Mutating a minibinder against a Prosthecobacter ParE-like toxin

The binder covered a surface of this toxin, part of a type II ParDE toxin-antitoxin system, made up of a helical face, nearby strands and a basic loop. All structures and outcomes here came from computational prediction and may not reflect real binding.

Target: MKVAYHAEAQNDFNEIMATLEDISEQHADQFEKEFQQELSKAQKNPFHFHRLTNSSNKRRANIKRYHHHFIYEVDEIANEIRILIIKHDRRHPSYGLNRRWPEV

Starting binder, 70 residues: MESQEEKIERLRELLERGGDEGPPEVAEEMWNEVVAAARSGEISKEEAVKRLIKLVALFEPDEEDYRALQ

Modelled complex:
């Protein structure tokens, strides 16, 4: 499936990367690599990762070594994974859940 | 006024408060990299503190703990 980022999720990623680059360029590169590895799993099988709740259309993929995760939705009609949130595992569970996709 | 060494000690305590498992191994690696750069003189102690504040904030995003860093 193709990948789309919510504008605020792109900001989440950019802020994490900028912070890591300021601390350690090597770990910034490694974080990006591990993020892409998990994203590739979701692209191959969008239903591989568990739902946030049994009734949710949102799924969580973990970037385990960095204690971060991303939350995405599957749009089967558009054949698209939609990245909504990228955050630390200890960030409040409600962070980013109010984000809405613009209508096309 | 708090010395740079005292700031580093306080930041270490904050990082170690994270969860039952402590800080992730990558946070330890990044911490040691920054401290080593300061000890060798590659960066100043003030610059090391700035980087360690960012490190703690990245892995301990609790707002109360973050305000304590300022």
């Amino acid at each position: 499936m193709k990948v789309a980022y919510h504008a605020e999720a792109q900001n989440d990623f950019n802020e994490i990367m900028a912070t890591l680059e300021d601390i350690s360029e090597q770990h910034a590169d490694q974080f990006e690599k591990e993020f892409q590895q998990e994203l590739s799993k979701a692209q191959k099988n969008p239903f591989h990762f568990h739902r946030l709740t049994n009734s949710s259309n949102k799924r969580r993929a973990n970037i385990k070594r960095y204690h971060h995760h991303f939350i995405y939705e599957v749009d089967e009609i558009a054949n698209e994974i939609r990245i909504l949130i990228i955050k630390h595992d200890r960030r409040h569970p409600s962070y980013g859940l109010n984000r809405r996709w613009p209508e096309v | 006024m708090e010395s740079q060494e005292e700031k580093i000690e306080r930041l270490r305590e904050l990082l170690e408060r994270g969860g039952d498992e402590g800080p992730p191994e990558v946070a330890e690696e990044m911490w040691n990299e920054v401290v080593a750069a300061a000890r060798s003189g590659e960066i100043s102690k003030e610059e090391a503190v700035k980087r360690l504040i960012k490190l703690v904030a990245l892995f301990e995003p609790d707002e109360e703990d973050y305000r304590a860093l300022q």

On the target, the helical face ran from Ile16 to His27, with Ser24 in a short loop. Beside it lay helical Arg65 and Tyr66, strand residues His67, His68 and His88, and the loop of Arg90, Arg91 and His92. The binder met this surface mainly with helices 2 and 3 and their adjoining loops. All mutations were in the binder, and each mutant was built on the current lead, initially the starting design.

Mutant 1. G18S+E28D+D62E+D65E changed Gly18 in helix 1, which grazed target Arg90, and three acidic residues without steady contacts. Following these mutations, predicted binding was enhanced, and the mutant became the current lead. Ser18 hydrogen-bonded through its backbone to target Arg90, and loop residue Glu62 bonded to the target His92 backbone. Glutamate's extra carbon may have supplied the reach, though no mutation was tested alone.

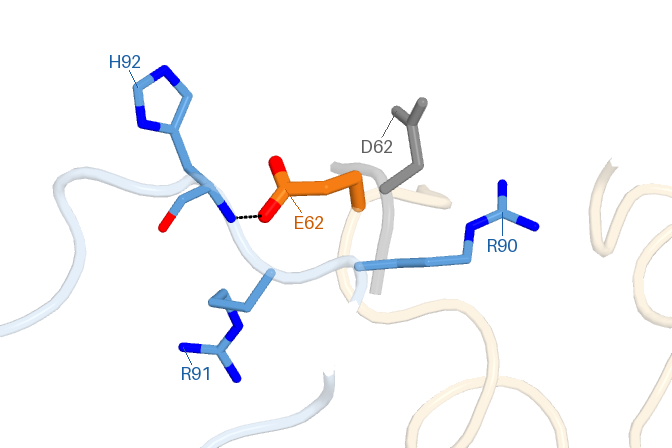
D62E near target Arg90, Arg91 and His92, with the old side chain gray, the new one orange and target residues blue. Dashes in these pictures mark polar contacts in a single prediction; the discussion ignores those that don't recur across predictions.

Mutant 2. L58M+E60Y+E62D replaced helix 3's Leu58, nestled against target Thr19, Leu20 and His68, along with Glu60, salt-bridged to target Arg90, and Glu62, bonded to target His92. Binding was evaluated, and the set was predicted to hurt it badly. Met58 gained a backbone bond to target His88 but left His68, Tyr60 only brushed Arg90, and Asp62 held nothing steadily. Poorer packing and a shorter acid were plausible causes.

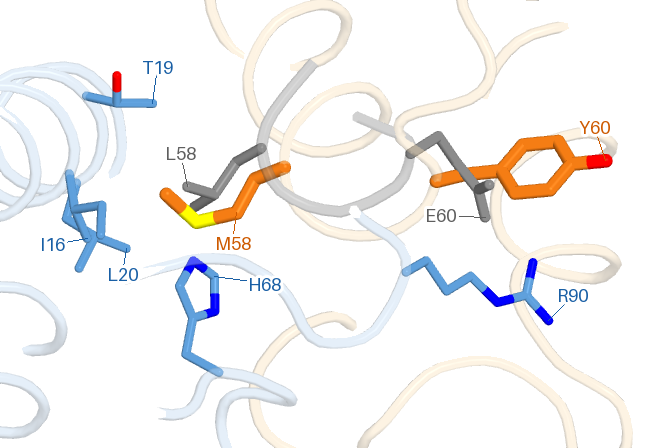
L58M+E60Y with target Ile16, Thr19, Leu20, His68 and Arg90.

Mutant 3. R51H+L55D+L58F+P61D altered Arg51, at the fringe of target Asp22 and Ile23; Leu55, on target Ile23; Leu58, on target Thr19, Leu20 and His68; and Pro61, on target His88, Arg90 and Arg91. Computed against the current lead, the outcome was strongly negative for binding. No reliable binding arrangement emerged. Placing a charge against nonpolar Ile23 or crowding Leu58's site could have been responsible.

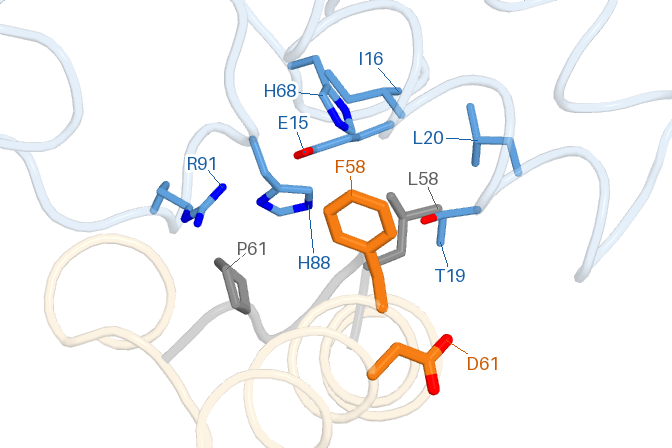
L58F+P61D with target Glu15, Ile16, Thr19, Leu20, His68, His88 and Arg91.

Mutant 4. S18G+V56I+E60Y changed Ser18 and Glu60, both partners of target Arg90, and Val56, which had no lasting target contact. Following these mutations, predicted binding was essentially unaltered, and the current lead stayed. Gly18 kept the backbone bond, Tyr60 lay against Arg90, and binder Arg51 bonded to the target Asp22 backbone. Neither the serine side chain nor the salt bridge seemed essential, which shifted suspicion in mutant 2 toward L58M and E62D.

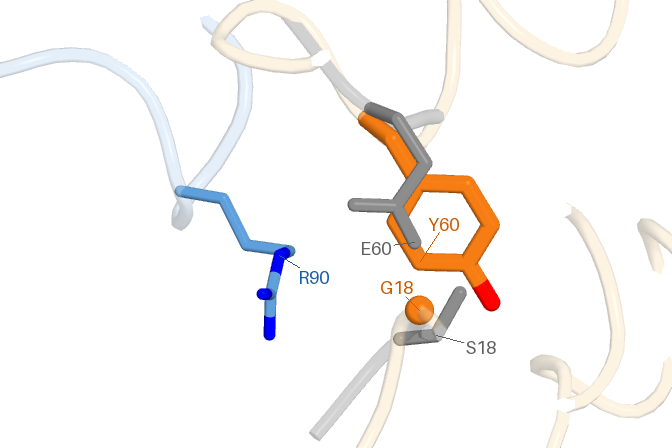
S18G+E60Y with target Arg90.

Mutant 5. E29M+F59Y+E62Q replaced helix 2's Glu29, hydrogen-bonded to target His27; Phe59, which rested on target Tyr66 and bonded through its backbone to His88; and Glu62, the partner of target His92. In the computed evaluation, the set hurt binding. Tyr59 bonded to the target Tyr66 backbone and leaned on His88, but Met29 and Gln62 found no steady partners. Losing both glutamates' bonds probably outweighed the gains, which included one from binder Glu33 to target His27.

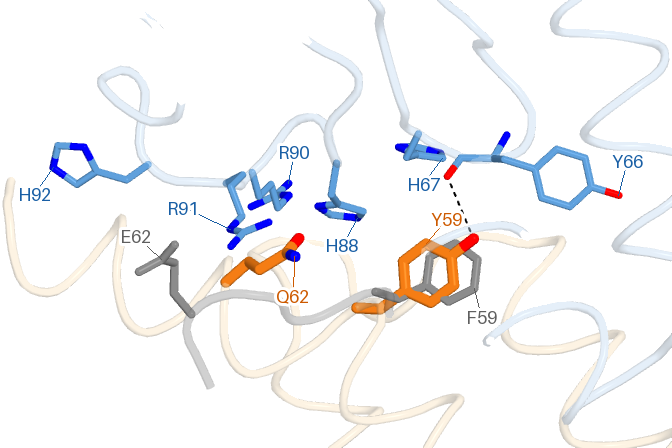
F59Y+E62Q with target Tyr66, His67, His88, Arg90, Arg91 and His92.

Mutant 6. V26P+F59M+E60N changed helix 2's Val26, which lay against target His27, Arg65 and Tyr66; Phe59, on target Tyr66 and His88; and Glu60, paired with target Arg90. Computed against the current lead, the outcome was positive for binding, and this mutant took over. Pro26 kept target Arg65 and Tyr66, Met59 kept only the His88 backbone bond, and Asn60 had no steady partner. These contacts did not explain the gain, though proline may have stiffened the start of helix 2.

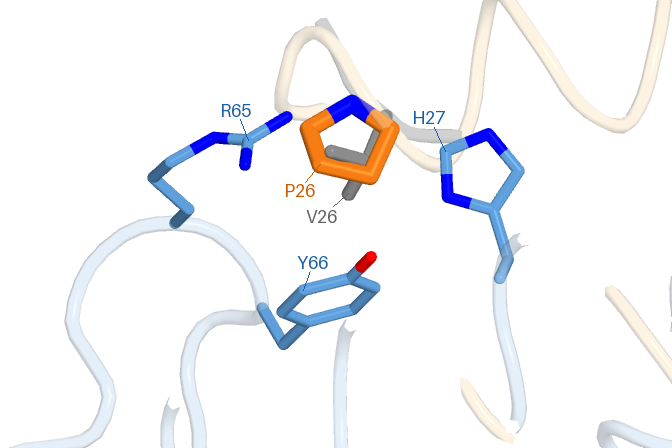
V26P with target His27, Arg65 and Tyr66.

Mutant 7. P26K+R51Y+L58I replaced Pro26, on target Arg65 and Tyr66; Arg51, skimming target Asp22 and Ile23; and Leu58, on target Thr19, Leu20 and His68. Following these mutations, predicted binding was sharply reduced. Lys26 brought positive charge close to target Arg65, Tyr51 rested on Asp22, and Ile58 traded His68 for Ile16. Binder Glu29 also lost its bond to target His27, which binder Glu33 picked up. Repulsion and isoleucine's different branching may both have contributed.

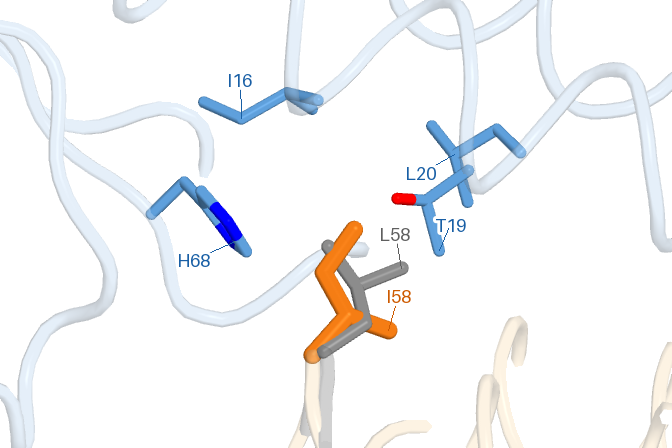
L58I with target Ile16, Thr19, Leu20 and His68.

Mutant 8. R17K+E33M+V34T changed Arg17, just touching target Arg90; Glu33, hydrogen-bonded to target Ser24; and Val34, just touching target Ile23. When binding was modelled, the set neither helped nor hurt, and it was not kept. Lys17 made a backbone bond to Arg90, Met33 lay against Ser24, and Thr34 remained marginal. Packing by a long side chain may have substituted for the Ser24 bond.

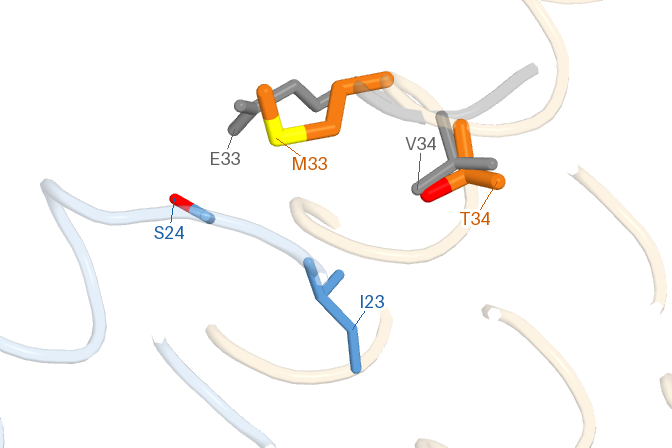
E33M+V34T with target Ile23 and Ser24.

Mutant 9. K54Q+L58M+E62D replaced helix 3's Lys54, which lay along target Asp22 and Ile23 and salt-bridged Asp22, together with Leu58 in its usual site and Glu62 at target His92. Computed against the current lead, the outcome was heavily negative for binding. Gln54 offered Asp22 only a neutral hydrogen bond, Met58 again missed target His68, and Asp62 merely grazed target Arg90. The recurrence of L58M+E62D strengthened the case against that pair without separating them.

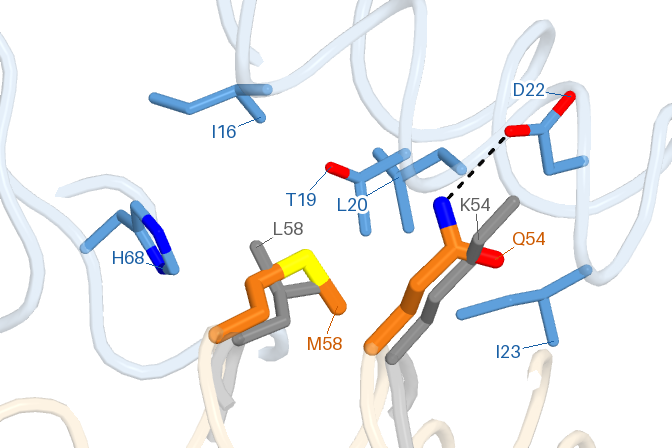
K54Q+L58M with target Ile16, Thr19, Leu20, Asp22, Ile23 and His68.

Mutant 10. E29A+K54N+L58I+P61M altered Glu29 at target His27, Lys54 at target Asp22 and Ile23, Leu58 at target Thr19, Leu20 and His68, and Pro61 at target His88 and Arg91. Following these mutations, predicted binding fell steeply. Ala29 scarcely reached His27, Asn54 sat on target Thr19 and Ile23 without a salt bridge, and binder Glu62 let go of target His92. Ile58 and Met61 retained their predecessors' partners, so lost polar interactions were the more visible explanation.

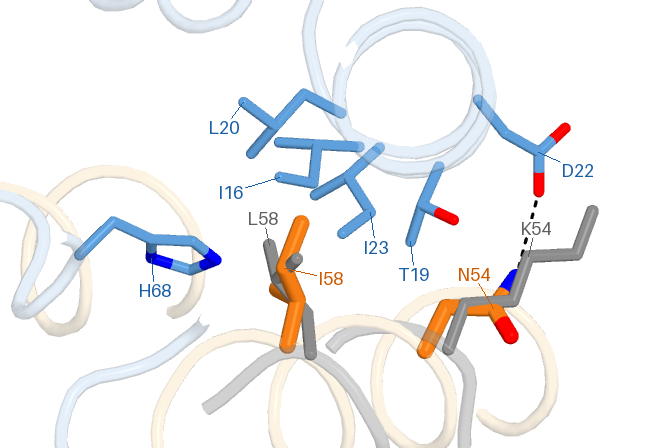
K54N+L58I with target Ile16, Thr19, Leu20, Asp22, Ile23 and His68.

Mutant 11. M30Y+E33I+K54R+L55V changed helix 2's Met30, which spanned target Leu20, Ile23, Ser24 and His27; Glu33, at target Ser24; Lys54, at target Asp22 and Ile23; and Leu55, also on Ile23. Binding was evaluated, and the set was predicted to hurt it severely. The model could not place the binder with confidence. Reshaping three side chains around target Ile23 may have spoiled the fit, even with positive charge retained at binder position 54.

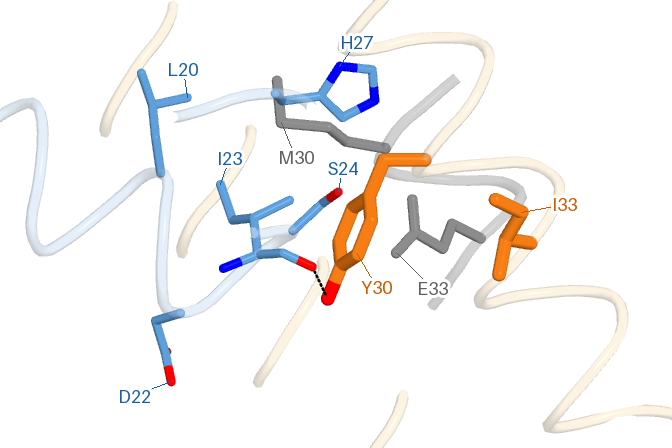
M30Y+E33I with target Leu20, Asp22, Ile23, Ser24 and His27.

Mutant 12. P26Q+P61Y+E62D replaced Pro26, on target Arg65 and Tyr66; Pro61, on target His88 and Arg91; and Glu62, at target His92. Computed against the current lead, the outcome was markedly negative for binding. Gln26 and Tyr61 kept the old partners, Gln26 added target His27, and Asp62 exchanged His92 for a salt bridge to target Arg90. That bridge apparently could not offset losing the His92 bond, the prolines' rigidity, or both.

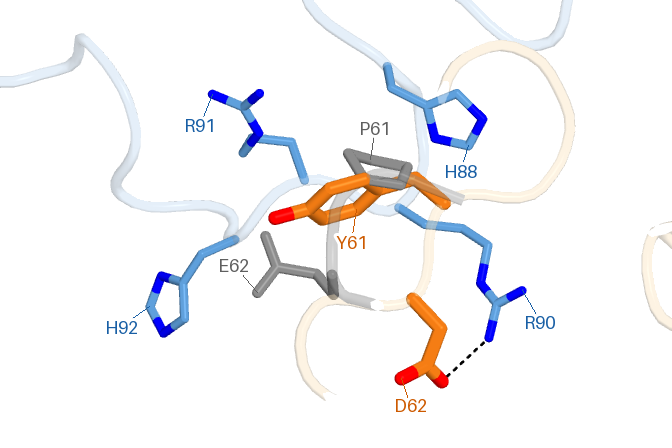
P61Y+E62D with target His88, Arg90, Arg91 and His92.

Mutant 13. P24S+M30L+R51Q+E62Q changed loop residue Pro24, on target His67; Met30, across target Leu20, Ile23, Ser24 and His27; Arg51, near target Asp22 and Ile23; and Glu62, at target His92. Following these mutations, predicted binding was greatly reduced. The new serine kept His67 and Gln51 met Ile23, but Leu30 missed target Ser24 and Gln62 switched to the target Arg90 backbone. Methionine's reach and glutamate's charge may both have mattered.

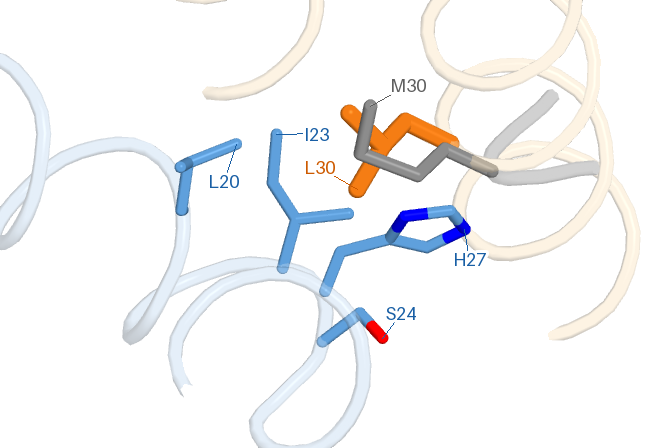
M30L with target Leu20, Ile23, Ser24 and His27.

Mutant 14. P26T+E33D+P61I replaced Pro26, against target Arg65 and Tyr66; Glu33, bonded to target Ser24; and Pro61, against target His88 and Arg91. On evaluation, the set hurt predicted binding. Thr26 added target His27 and a bond to the Arg65 backbone, but Asp33 and Ile61 had no steady contacts. Binder Glu62 lost target His92, as in mutant 10, suggesting that Pro61 helped position its neighbor.

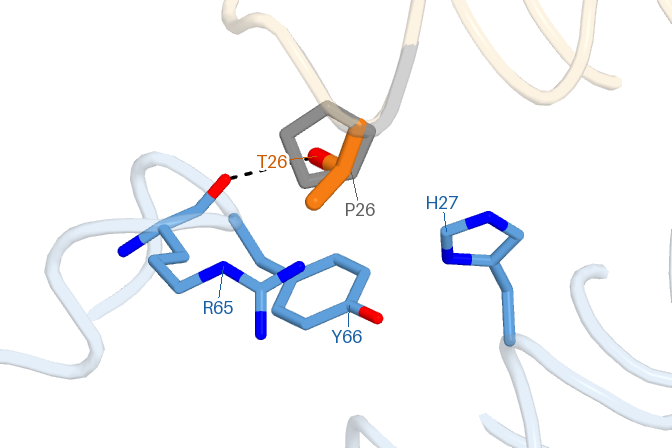
P26T with target His27, Arg65 and Tyr66.

Mutant 15. L55F+L58F+M59N+E62S altered Leu55 on target Ile23, Leu58 on target Thr19, Leu20 and His68, Met59 at target His88, and Glu62 at target His92. Computed against the current lead, the outcome was deeply negative for binding. No dependable complex was obtained. Two aromatic rings may have overfilled the space between helix 3 and the target, although no contacts were available to check this.

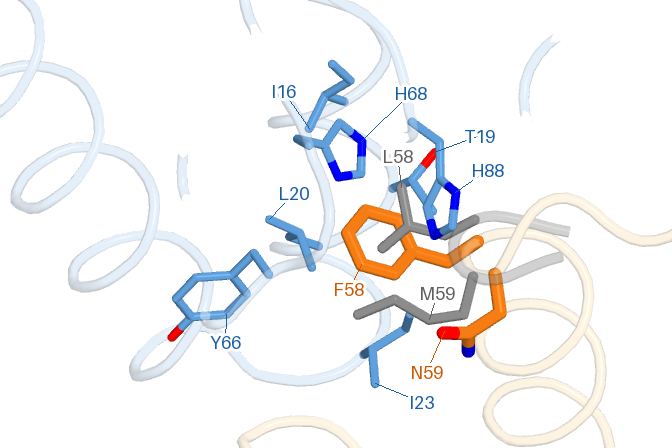
L58F+M59N with target Ile16, Thr19, Leu20, Ile23, Tyr66, His68 and His88.

Mutant 16. V34T+E64D+Y66W changed Val34, at the edge of target Ile23, and the binder's own Glu64 and Tyr66 in helix 4, neither in steady contact with the target. Following these mutations, predicted binding was enhanced, and the mutant became the current lead. Thr34 still only grazed Ile23, and Asp64 and Trp66 gained no steady partners, so the contacts left the improvement unexplained. Since V34T also appeared in the neutral mutant 8, an indirect effect of helix 4 was possible.

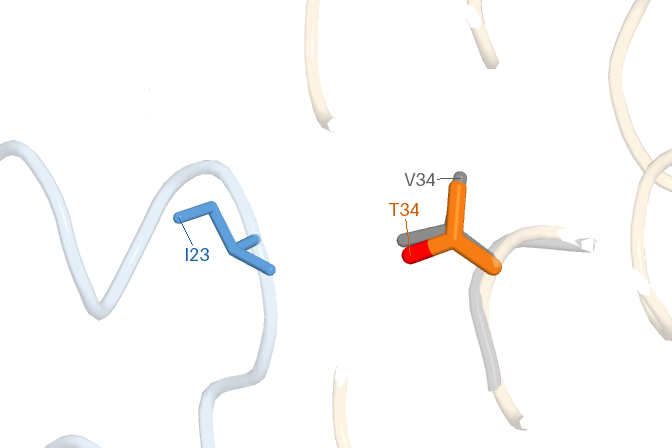
V34T with target Ile23.

Mutant 16 was the best design overall, with a confidently modelled interface and predicted binding far better than at the start. It carried G18S+E28D+D62E+D65E, V26P+F59M+E60N and V34T+E64D+Y66W.

Final binder: MESQEEKIERLRELLERSGDEGPPEPADEMWNETVAAARSGEISKEEAVKRLIKLVALMNPEEDEWRALQ

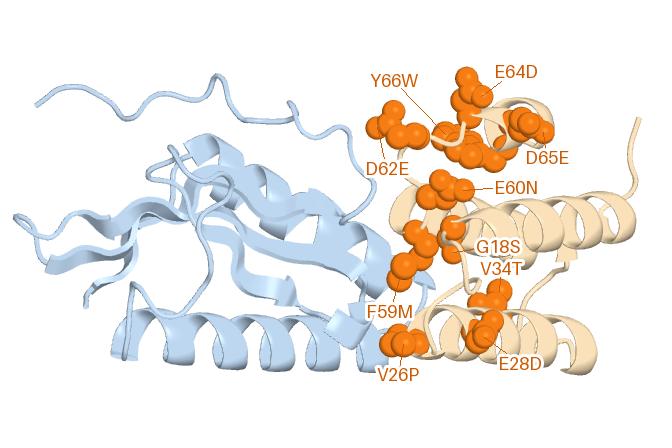
The final complex, with the target pale blue, the binder pale orange and side chains that differ from the start as orange spheres.

Because mutations always came in groups, the preferences at single positions remained inferences. On the target's helical face, the predictions favored moderately sized nonpolar side chains: binder Met30 across Leu20, Ile23, Ser24 and His27, binder Leu55 on Ile23, and binder Leu58 against Thr19, Leu20 and His68. Around that core they favored binder Lys54 paired with target Asp22, binder Glu29 bonded to target His27, and a long side chain at binder position 33 to reach target Ser24.

At the target's basic loop, the predictions favored binder Pro61 against His88 and Arg91, followed by Glu62 reaching the His92 backbone. Binder prolines 24 and 26 covered target His67 and the Arg65–Tyr66 pair, respectively. Binder positions 18 and 59 bonded through their backbones and accepted more than one side chain, and the salt bridge from position 60 appeared dispensable.

The predictions disfavored sets that put aromatic rings or a charge into the nonpolar core, made even conservative swaps at binder Leu58, shortened or neutralized binder Glu62, replaced binder Arg51, Lys54 or the interface prolines, or placed positive charge beside target Arg65.